Interviewer: The target is human thioredoxin domain-containing protein 8: MVQIIKDTNEFKTFLTAAGHKLAVVQFSSKRCGPCKRMFPVFHAMSVKYQNVFFANVDVNNSPELAETCHIKTIPTFQMFKKSQKVTLFSRIKRIICCYRSGFMSNLIFEFCGADAKKLEAKTQELM

The starting nanobody, numbered sequentially along its chain, is: EVQLLESGGGEVQPGGSLRLSCAASGFTFSSYSMSWYRQAPGKQREWVSHISKRGYTIYAESVKGRFTISRDNAKNTLYLQMSSLRAEDTAVYYCARSSPDDGSTDDVWGQGTLVTVKP

Computed backbone of the complex, before any changes:
């Protein structure tokens, strides 16, 4: 099921609960037509991929979290996983997104746009 | 009387630029988040961009990297700088004030300003 994340503490708790499993986070707004079109896709994926954690952040209700993660356009999808190997990309994005990052999941992939095929293909690749 | 008044629309060639303005009156402009919307002929109105009262900006993916929203609280004015314009950007553009009760809805709208990108 898709978890609603309202602040940084809930974000950390969500990533901790995912552990070594893939976590996929949608940043969205109810104003945004393409975001609304992705909601049923995201929900269906949360039912289909039970080993993957899915969450949504509403940028209007959680602006500080969206700003901390440097969200400039919506919809944006971020994917996190505990990594056996820390890459330069992961270090840069983790520092930007996670206010206090010292442990836990790395941002391993990010894309913008309401692209359901890309979302599912990347979820399958990275799970 | 709470009022929003858009200006700056006009005709422009593909690849061109325009700057839209939205003059606000009758309320404390700096205390409200603001948005731009647009409506092309025969289509539903769509959200374009949002700026919070603290200046944080968010854009629809369709205008990413081409449009810049900004505000000047001293002049009570909201702006939309549009560049790299395309035919699909042809629309009436509206500014809107966010509801104080629900940050995802808007309670005051301007009359709109027409932007036409010639094919």

Designer: Every structure and outcome here is a computed prediction, with nothing measured in the laboratory.

Interviewer: What does the binder swap S104Y do?

Designer: Ser104, in CDR3, rests against the target's Lys30. With tyrosine, predicted affinity falls sharply. The new side chain touches target Lys30 and Asp58 and hydrogen-bonds to Asn61, while binder Glu61 loses contact with target Gly113. The ring may be too bulky here, though the contacts hardly explain so large a drop.

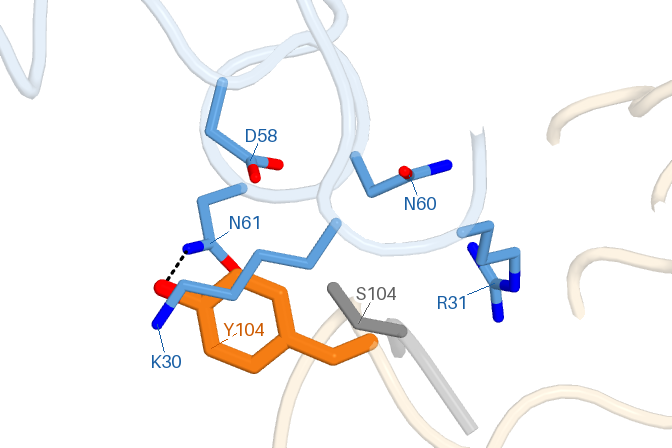
S104Y is shown with the old side chain in gray, the new one in orange, and target Lys30, Asp58, Asn61 and their neighbors in blue. In every panel, a dashed line is a polar contact in that particular model; the text follows the consensus of the predictions, so the two can differ.

Interviewer: How about Y59N, in CDR2?

Designer: The backbone of Tyr59 hydrogen-bonds to the backbones of target Lys72 and Ile74. The swap is predicted to boost binding, so this mutant becomes the parent sequence. Asn59 keeps those bonds, and binder Glu61 gains contact with target Thr73. Perhaps a smaller polar side chain lets this stretch settle against the target loop.

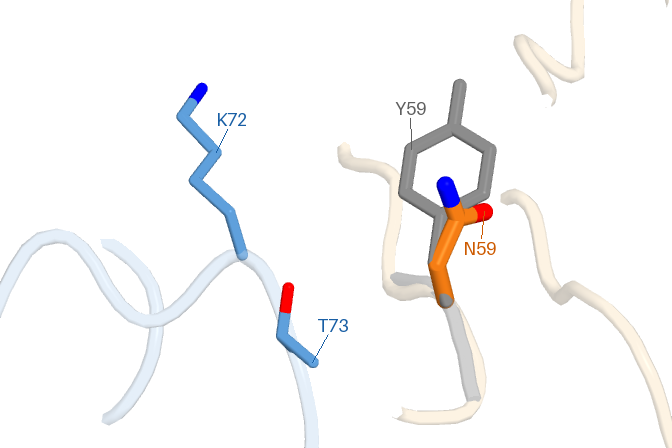
Y59N is shown beside target Lys72 and Thr73.

Interviewer: What happens with Y56E?

Designer: Tyr56, also in CDR2, lies against the target's helical Ala66 and Glu67 and hydrogen-bonds to the backbones of Ala66 and Ile71. Predicted affinity barely moves, so tyrosine stays. Glutamate forms a salt bridge with target Lys72 but sits near the negative Glu67, and those effects may cancel.

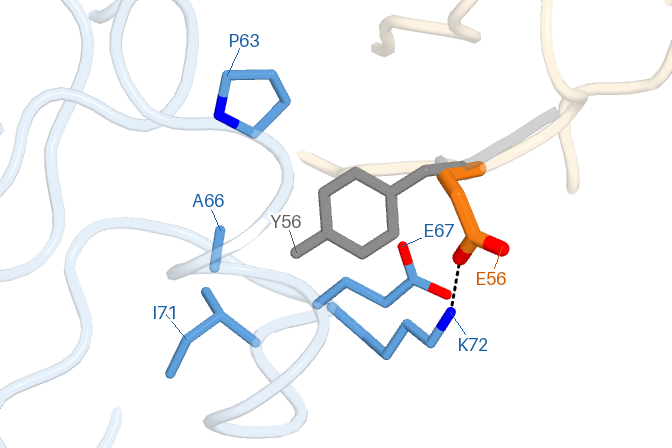
Y56E is shown with target Ala66, Glu67, Ile71 and Lys72.

Interviewer: And S98W, in CDR3?

Designer: Ser98 hydrogen-bonds to target Arg31. This mutant is a far poorer predicted binder. Tryptophan presses against target Arg31 and Asn60, and the arginine trades its hydrogen bonds to binder Ser98 and Tyr37 for bonds to Ser35 and His50. The large ring probably disturbs the way Arg31 is held.

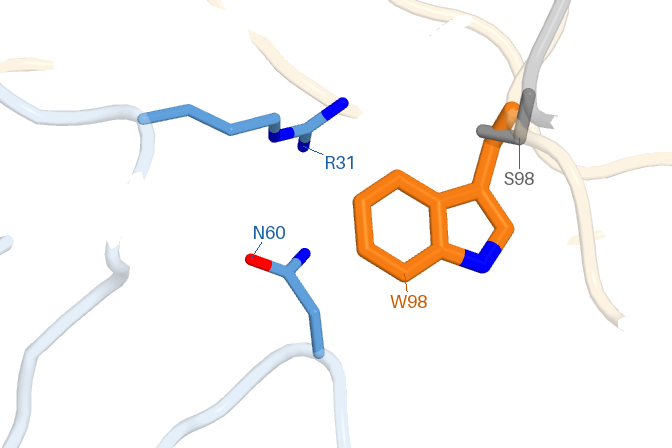
S98W is shown next to target Arg31 and Asn60.

Interviewer: What does I58M do?

Designer: Ile58, in CDR2, nestles against target Val59, Thr73 and Ile74. Methionine is expected to reduce affinity. It touches target Val59 and Lys72 instead, and binder Glu61 loses its backbone bond to target Ile74, although binder Arg54 gains a salt bridge to target Glu64. Branched isoleucine may support the neighboring backbone pairing better than a flexible chain does.

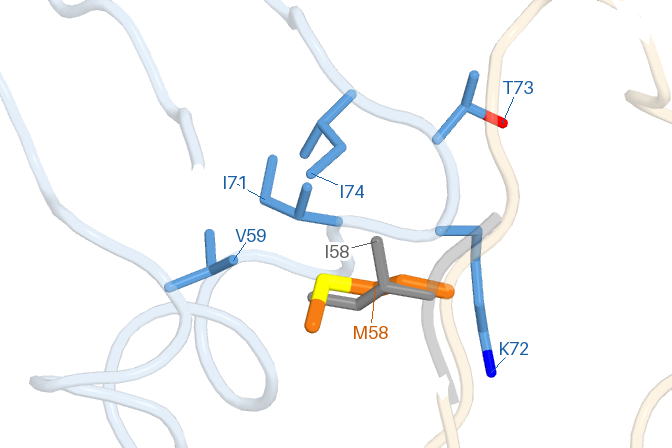
I58M is shown among target Val59, Lys72, Thr73 and Ile74.

Interviewer: How does H50Y fare?

Designer: His50, in CDR2, only grazes target Arg31 and Asn60. The mutant is about level by the score and is not kept. Tyrosine leans on target Asn60, while small gains and losses elsewhere appear to balance.

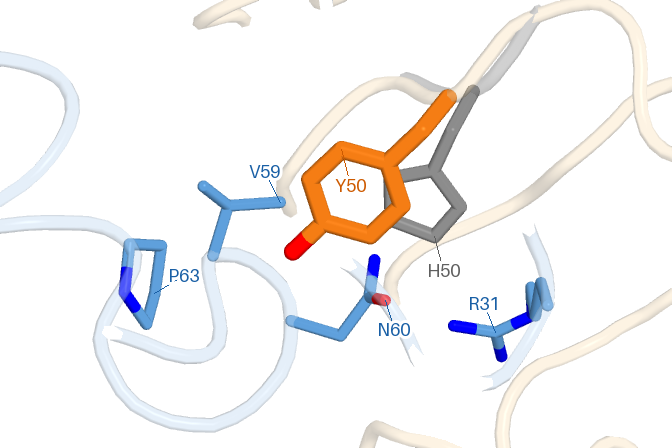
H50Y is shown with target Arg31, Val59, Asn60 and Pro63.

Interviewer: What about Y56R?

Designer: This removes the tyrosine's contacts with target Ala66, Glu67 and Ile71. Predicted binding is essentially unchanged, and the parent sequence stands. Arginine touches target Pro63 and hydrogen-bonds to the backbone of target Val59, which may compensate.

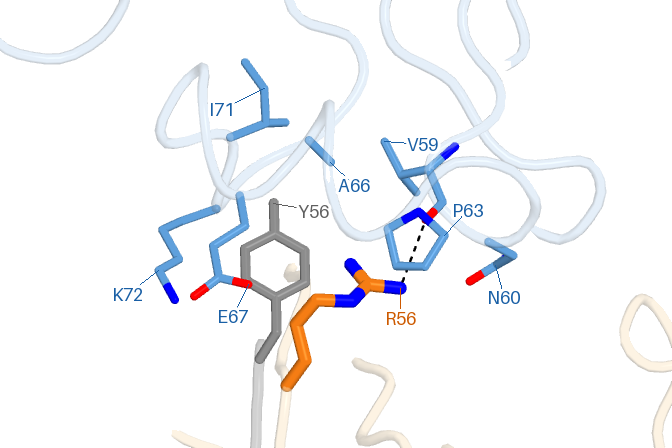
Y56R is shown near target Val59, Pro63, Ala66, Glu67 and Ile71.

Interviewer: And N59E?

Designer: Asn59 pairs through its backbone with target Lys72 and Ile74. Predicted affinity holds steady, so asparagine remains. Glutamate preserves the pairing and adds a hydrogen bond to target Thr73, which binder Ile58 stops touching. Either polar side chain seems to suit this position.

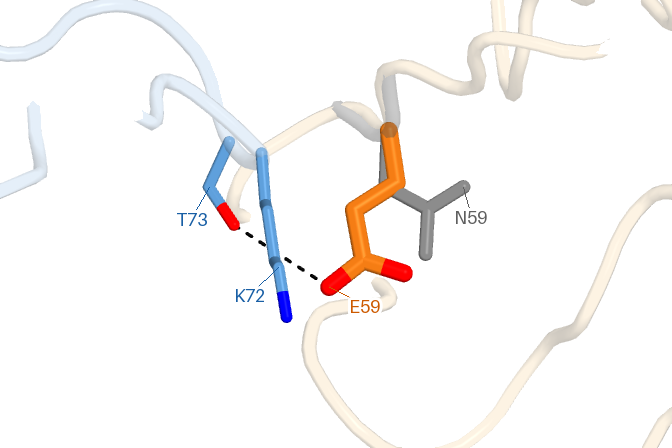
N59E is shown beside target Lys72 and Thr73.

Interviewer: What comes of G103P, in CDR3?

Designer: Gly103 makes a backbone hydrogen bond to target Arg31. Proline is expected to enhance affinity, and it joins the parent sequence. The bond survives, and the ring adds contact with target Asn60 and Asn61. Proline also restricts the backbone, which may hold the loop in a useful shape.

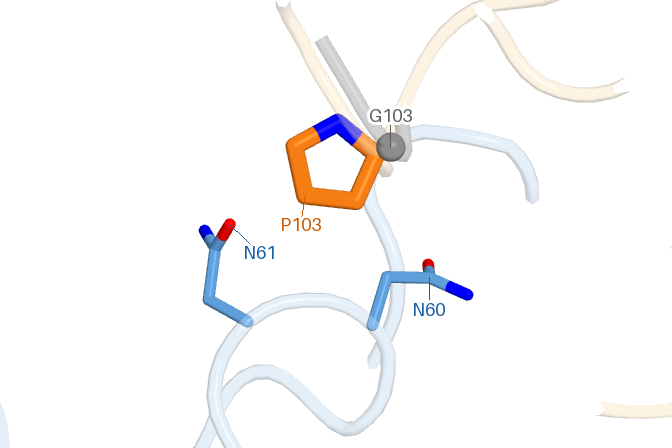
G103P is shown with target Asn60 and Asn61.

Interviewer: What does H50E do?

Designer: His50 still makes only glancing contact with target Arg31 and Asn60. Predicted affinity rises slightly, and the swap is carried forward. Glutamate forms a salt bridge with Arg31 and a hydrogen bond to Asn60, so charge pairing, which tyrosine could not offer, is the likely benefit. Nearby, binder Arg54 gains a salt bridge to target Glu67, and binder Tyr56 shifts from target Ala66 toward Ile71.

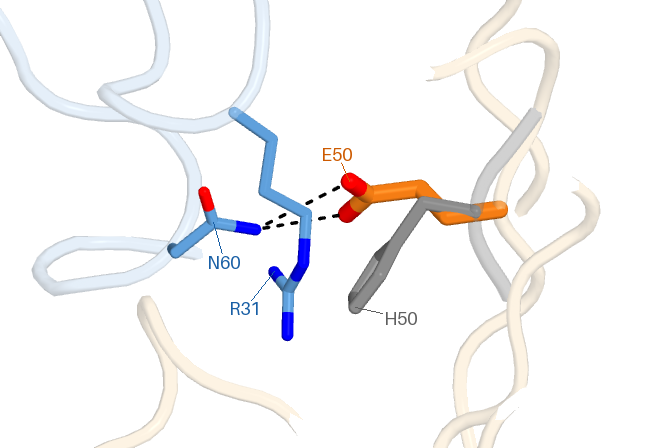
H50E is shown next to target Arg31 and Asn60.

Interviewer: How about Y56W?

Designer: Tyr56 now lies against target Glu67, Ile71 and Lys72, with a hydrogen bond to the Ile71 backbone. Tryptophan is predicted to diminish binding greatly. It loses that bond and sits against target Pro63, Ala66 and Glu67. Glutamate and arginine give up the same bond without a clear cost, so the larger, rigid ring is the likelier problem.

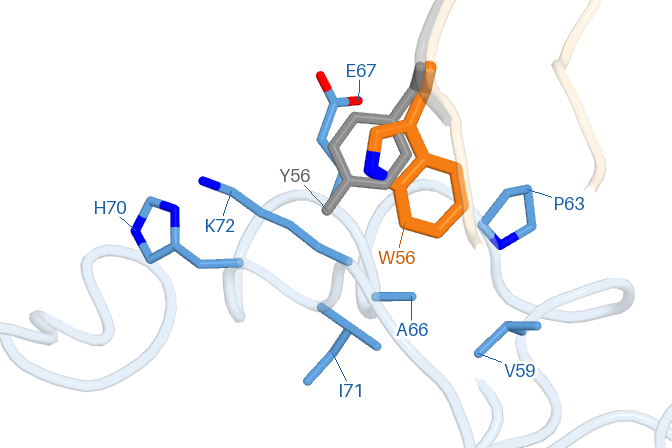
Y56W is shown among target Pro63, Ala66, Glu67, Ile71 and Lys72.

Interviewer: And Y56R on this parent sequence?

Designer: The tyrosine being replaced touches target Glu67, Ile71 and Lys72. The mutant is a comparable predicted binder and is set aside. Arginine reaches target Pro63 and forms a salt bridge with Glu67, but binder Arg54 loses its own bridge to that residue, suggesting an even exchange.

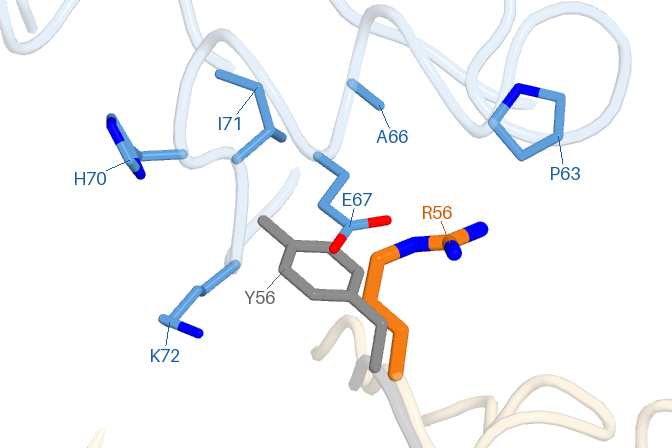
Y56R is shown with target Pro63, Glu67, Ile71 and Lys72.

Interviewer: What happens with Y56N?

Designer: Again the ring against target Glu67, Ile71 and Lys72 is removed. Predicted affinity stays about where it is, and tyrosine is retained. Asparagine touches and hydrogen-bonds to Glu67, so a small polar contact can apparently stand in for the aromatic one.

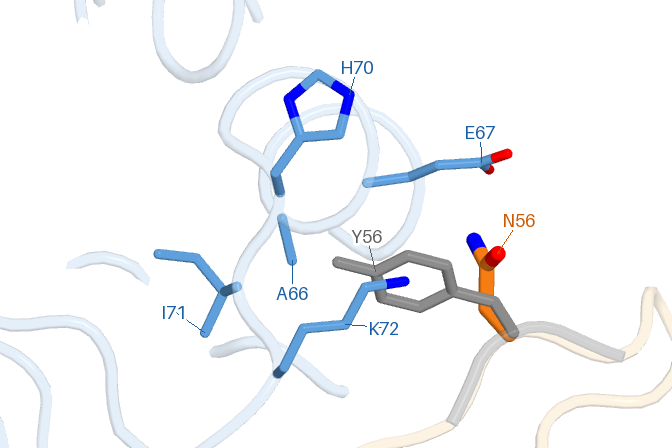
Y56N is shown near target Glu67, Ile71 and Lys72.

Interviewer: What about T105D, in CDR3?

Designer: Thr105 hydrogen-bonds to target Arg31 through its backbone. Little change in affinity is expected, and the swap is not adopted. Aspartate keeps that bond without forming a salt bridge, so the backbone probably matters more here than the side chain.

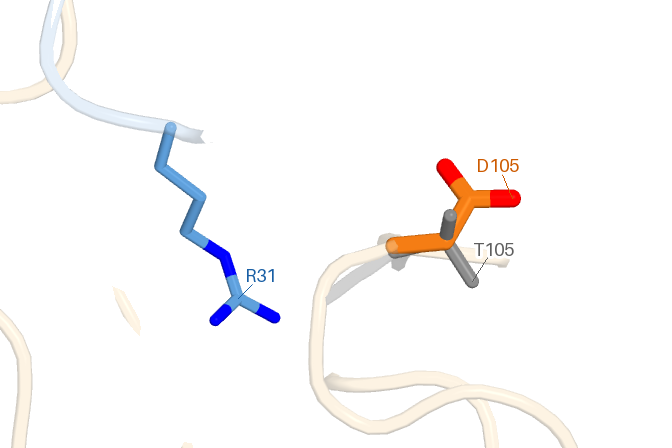
T105D is shown beside target Arg31.

Interviewer: How does S104H fare?

Designer: Ser104 still rests on target Lys30. The mutant roughly ties by the score, so serine stays. Histidine touches target Lys30, Asp58 and Asn60 and hydrogen-bonds to Asp58, while target Arg31 exchanges binder Tyr37 for Ser35 as a partner. This ring may fit more easily than tyrosine's larger one, though the two mutants have different parent sequences.

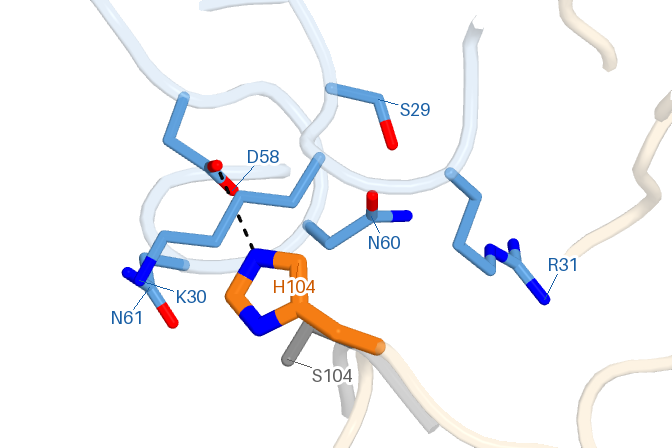
S104H is shown with target Lys30, Arg31, Asp58 and Asn60.

Interviewer: And N59E, with Glu50 and Pro103 now in the binder?

Designer: Asn59 still has its backbone bonds to target Lys72 and Ile74. Predicted binding is much the same, leaving the parent sequence as it is. Glutamate keeps those bonds and hydrogen-bonds to target Thr73, and binder Thr57 now bonds to target Lys72. Lost contact between binder Ile58 and Thr73, and looser packing of binder Tyr37 against target Arg31, may offset the gains.

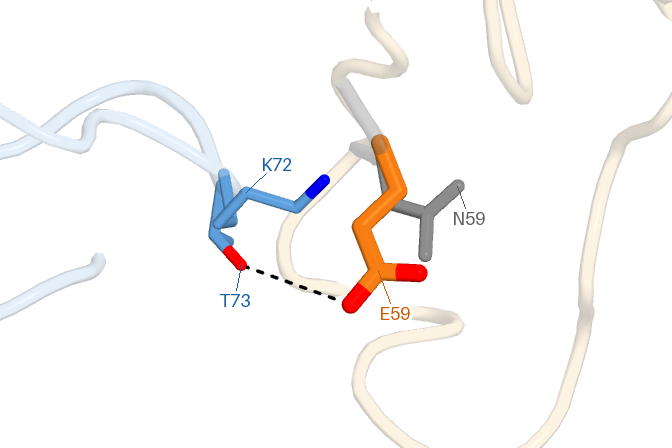
N59E is shown next to target Lys72 and Thr73.

Interviewer: Which design is best overall?

Designer: Y59N+G103P+H50E is a far better predicted binder than the start, and its interface is modelled with confidence. Its sequence is: EVQLLESGGGEVQPGGSLRLSCAASGFTFSSYSMSWYRQAPGKQREWVSEISKRGYTINAESVKGRFTISRDNAKNTLYLQMSSLRAEDTAVYYCARSSPDDPSTDDVWGQGTLVTVKP

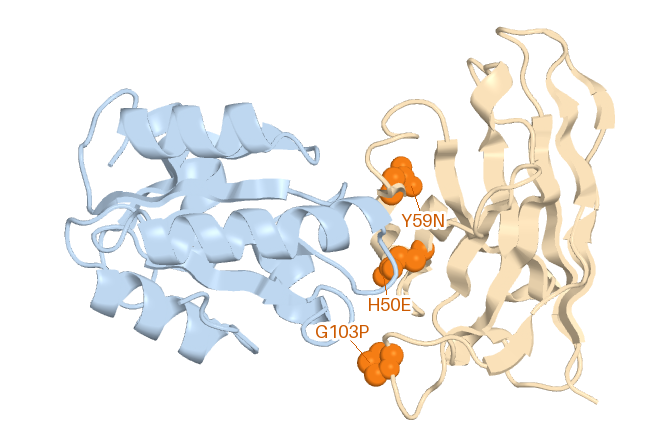
The whole complex is shown with the target in pale blue, the binder in pale orange, and the side chains of Y59N+G103P+H50E as orange spheres.

Interviewer: What does this target want from a binder?

Designer: The predictions favor surrounding target Arg31 with acidic and hydrogen-bonding partners. On the binder, Glu50 and Asp106 supply the charge, Tyr37 and a small Ser98 supply hydrogen bonds, and positions 103 and 105 contribute their backbones, with proline preferred over glycine at 103. Framework Trp47 lies against target Arg31, Cys32 and Ile74, although no swap tests it, Tyr37 or Asp106.

They also favor backbone pairing between binder positions 59 and 61 and the target loop from Lys72 to Ile74, with isoleucine at 58 and a polar residue such as asparagine or glutamate at 59. Binder position 56 accepts tyrosine, glutamate, arginine or asparagine about equally. The predictions argue against tryptophan at 56 or 98, tyrosine at 104 and methionine at 58, even though each makes new contacts.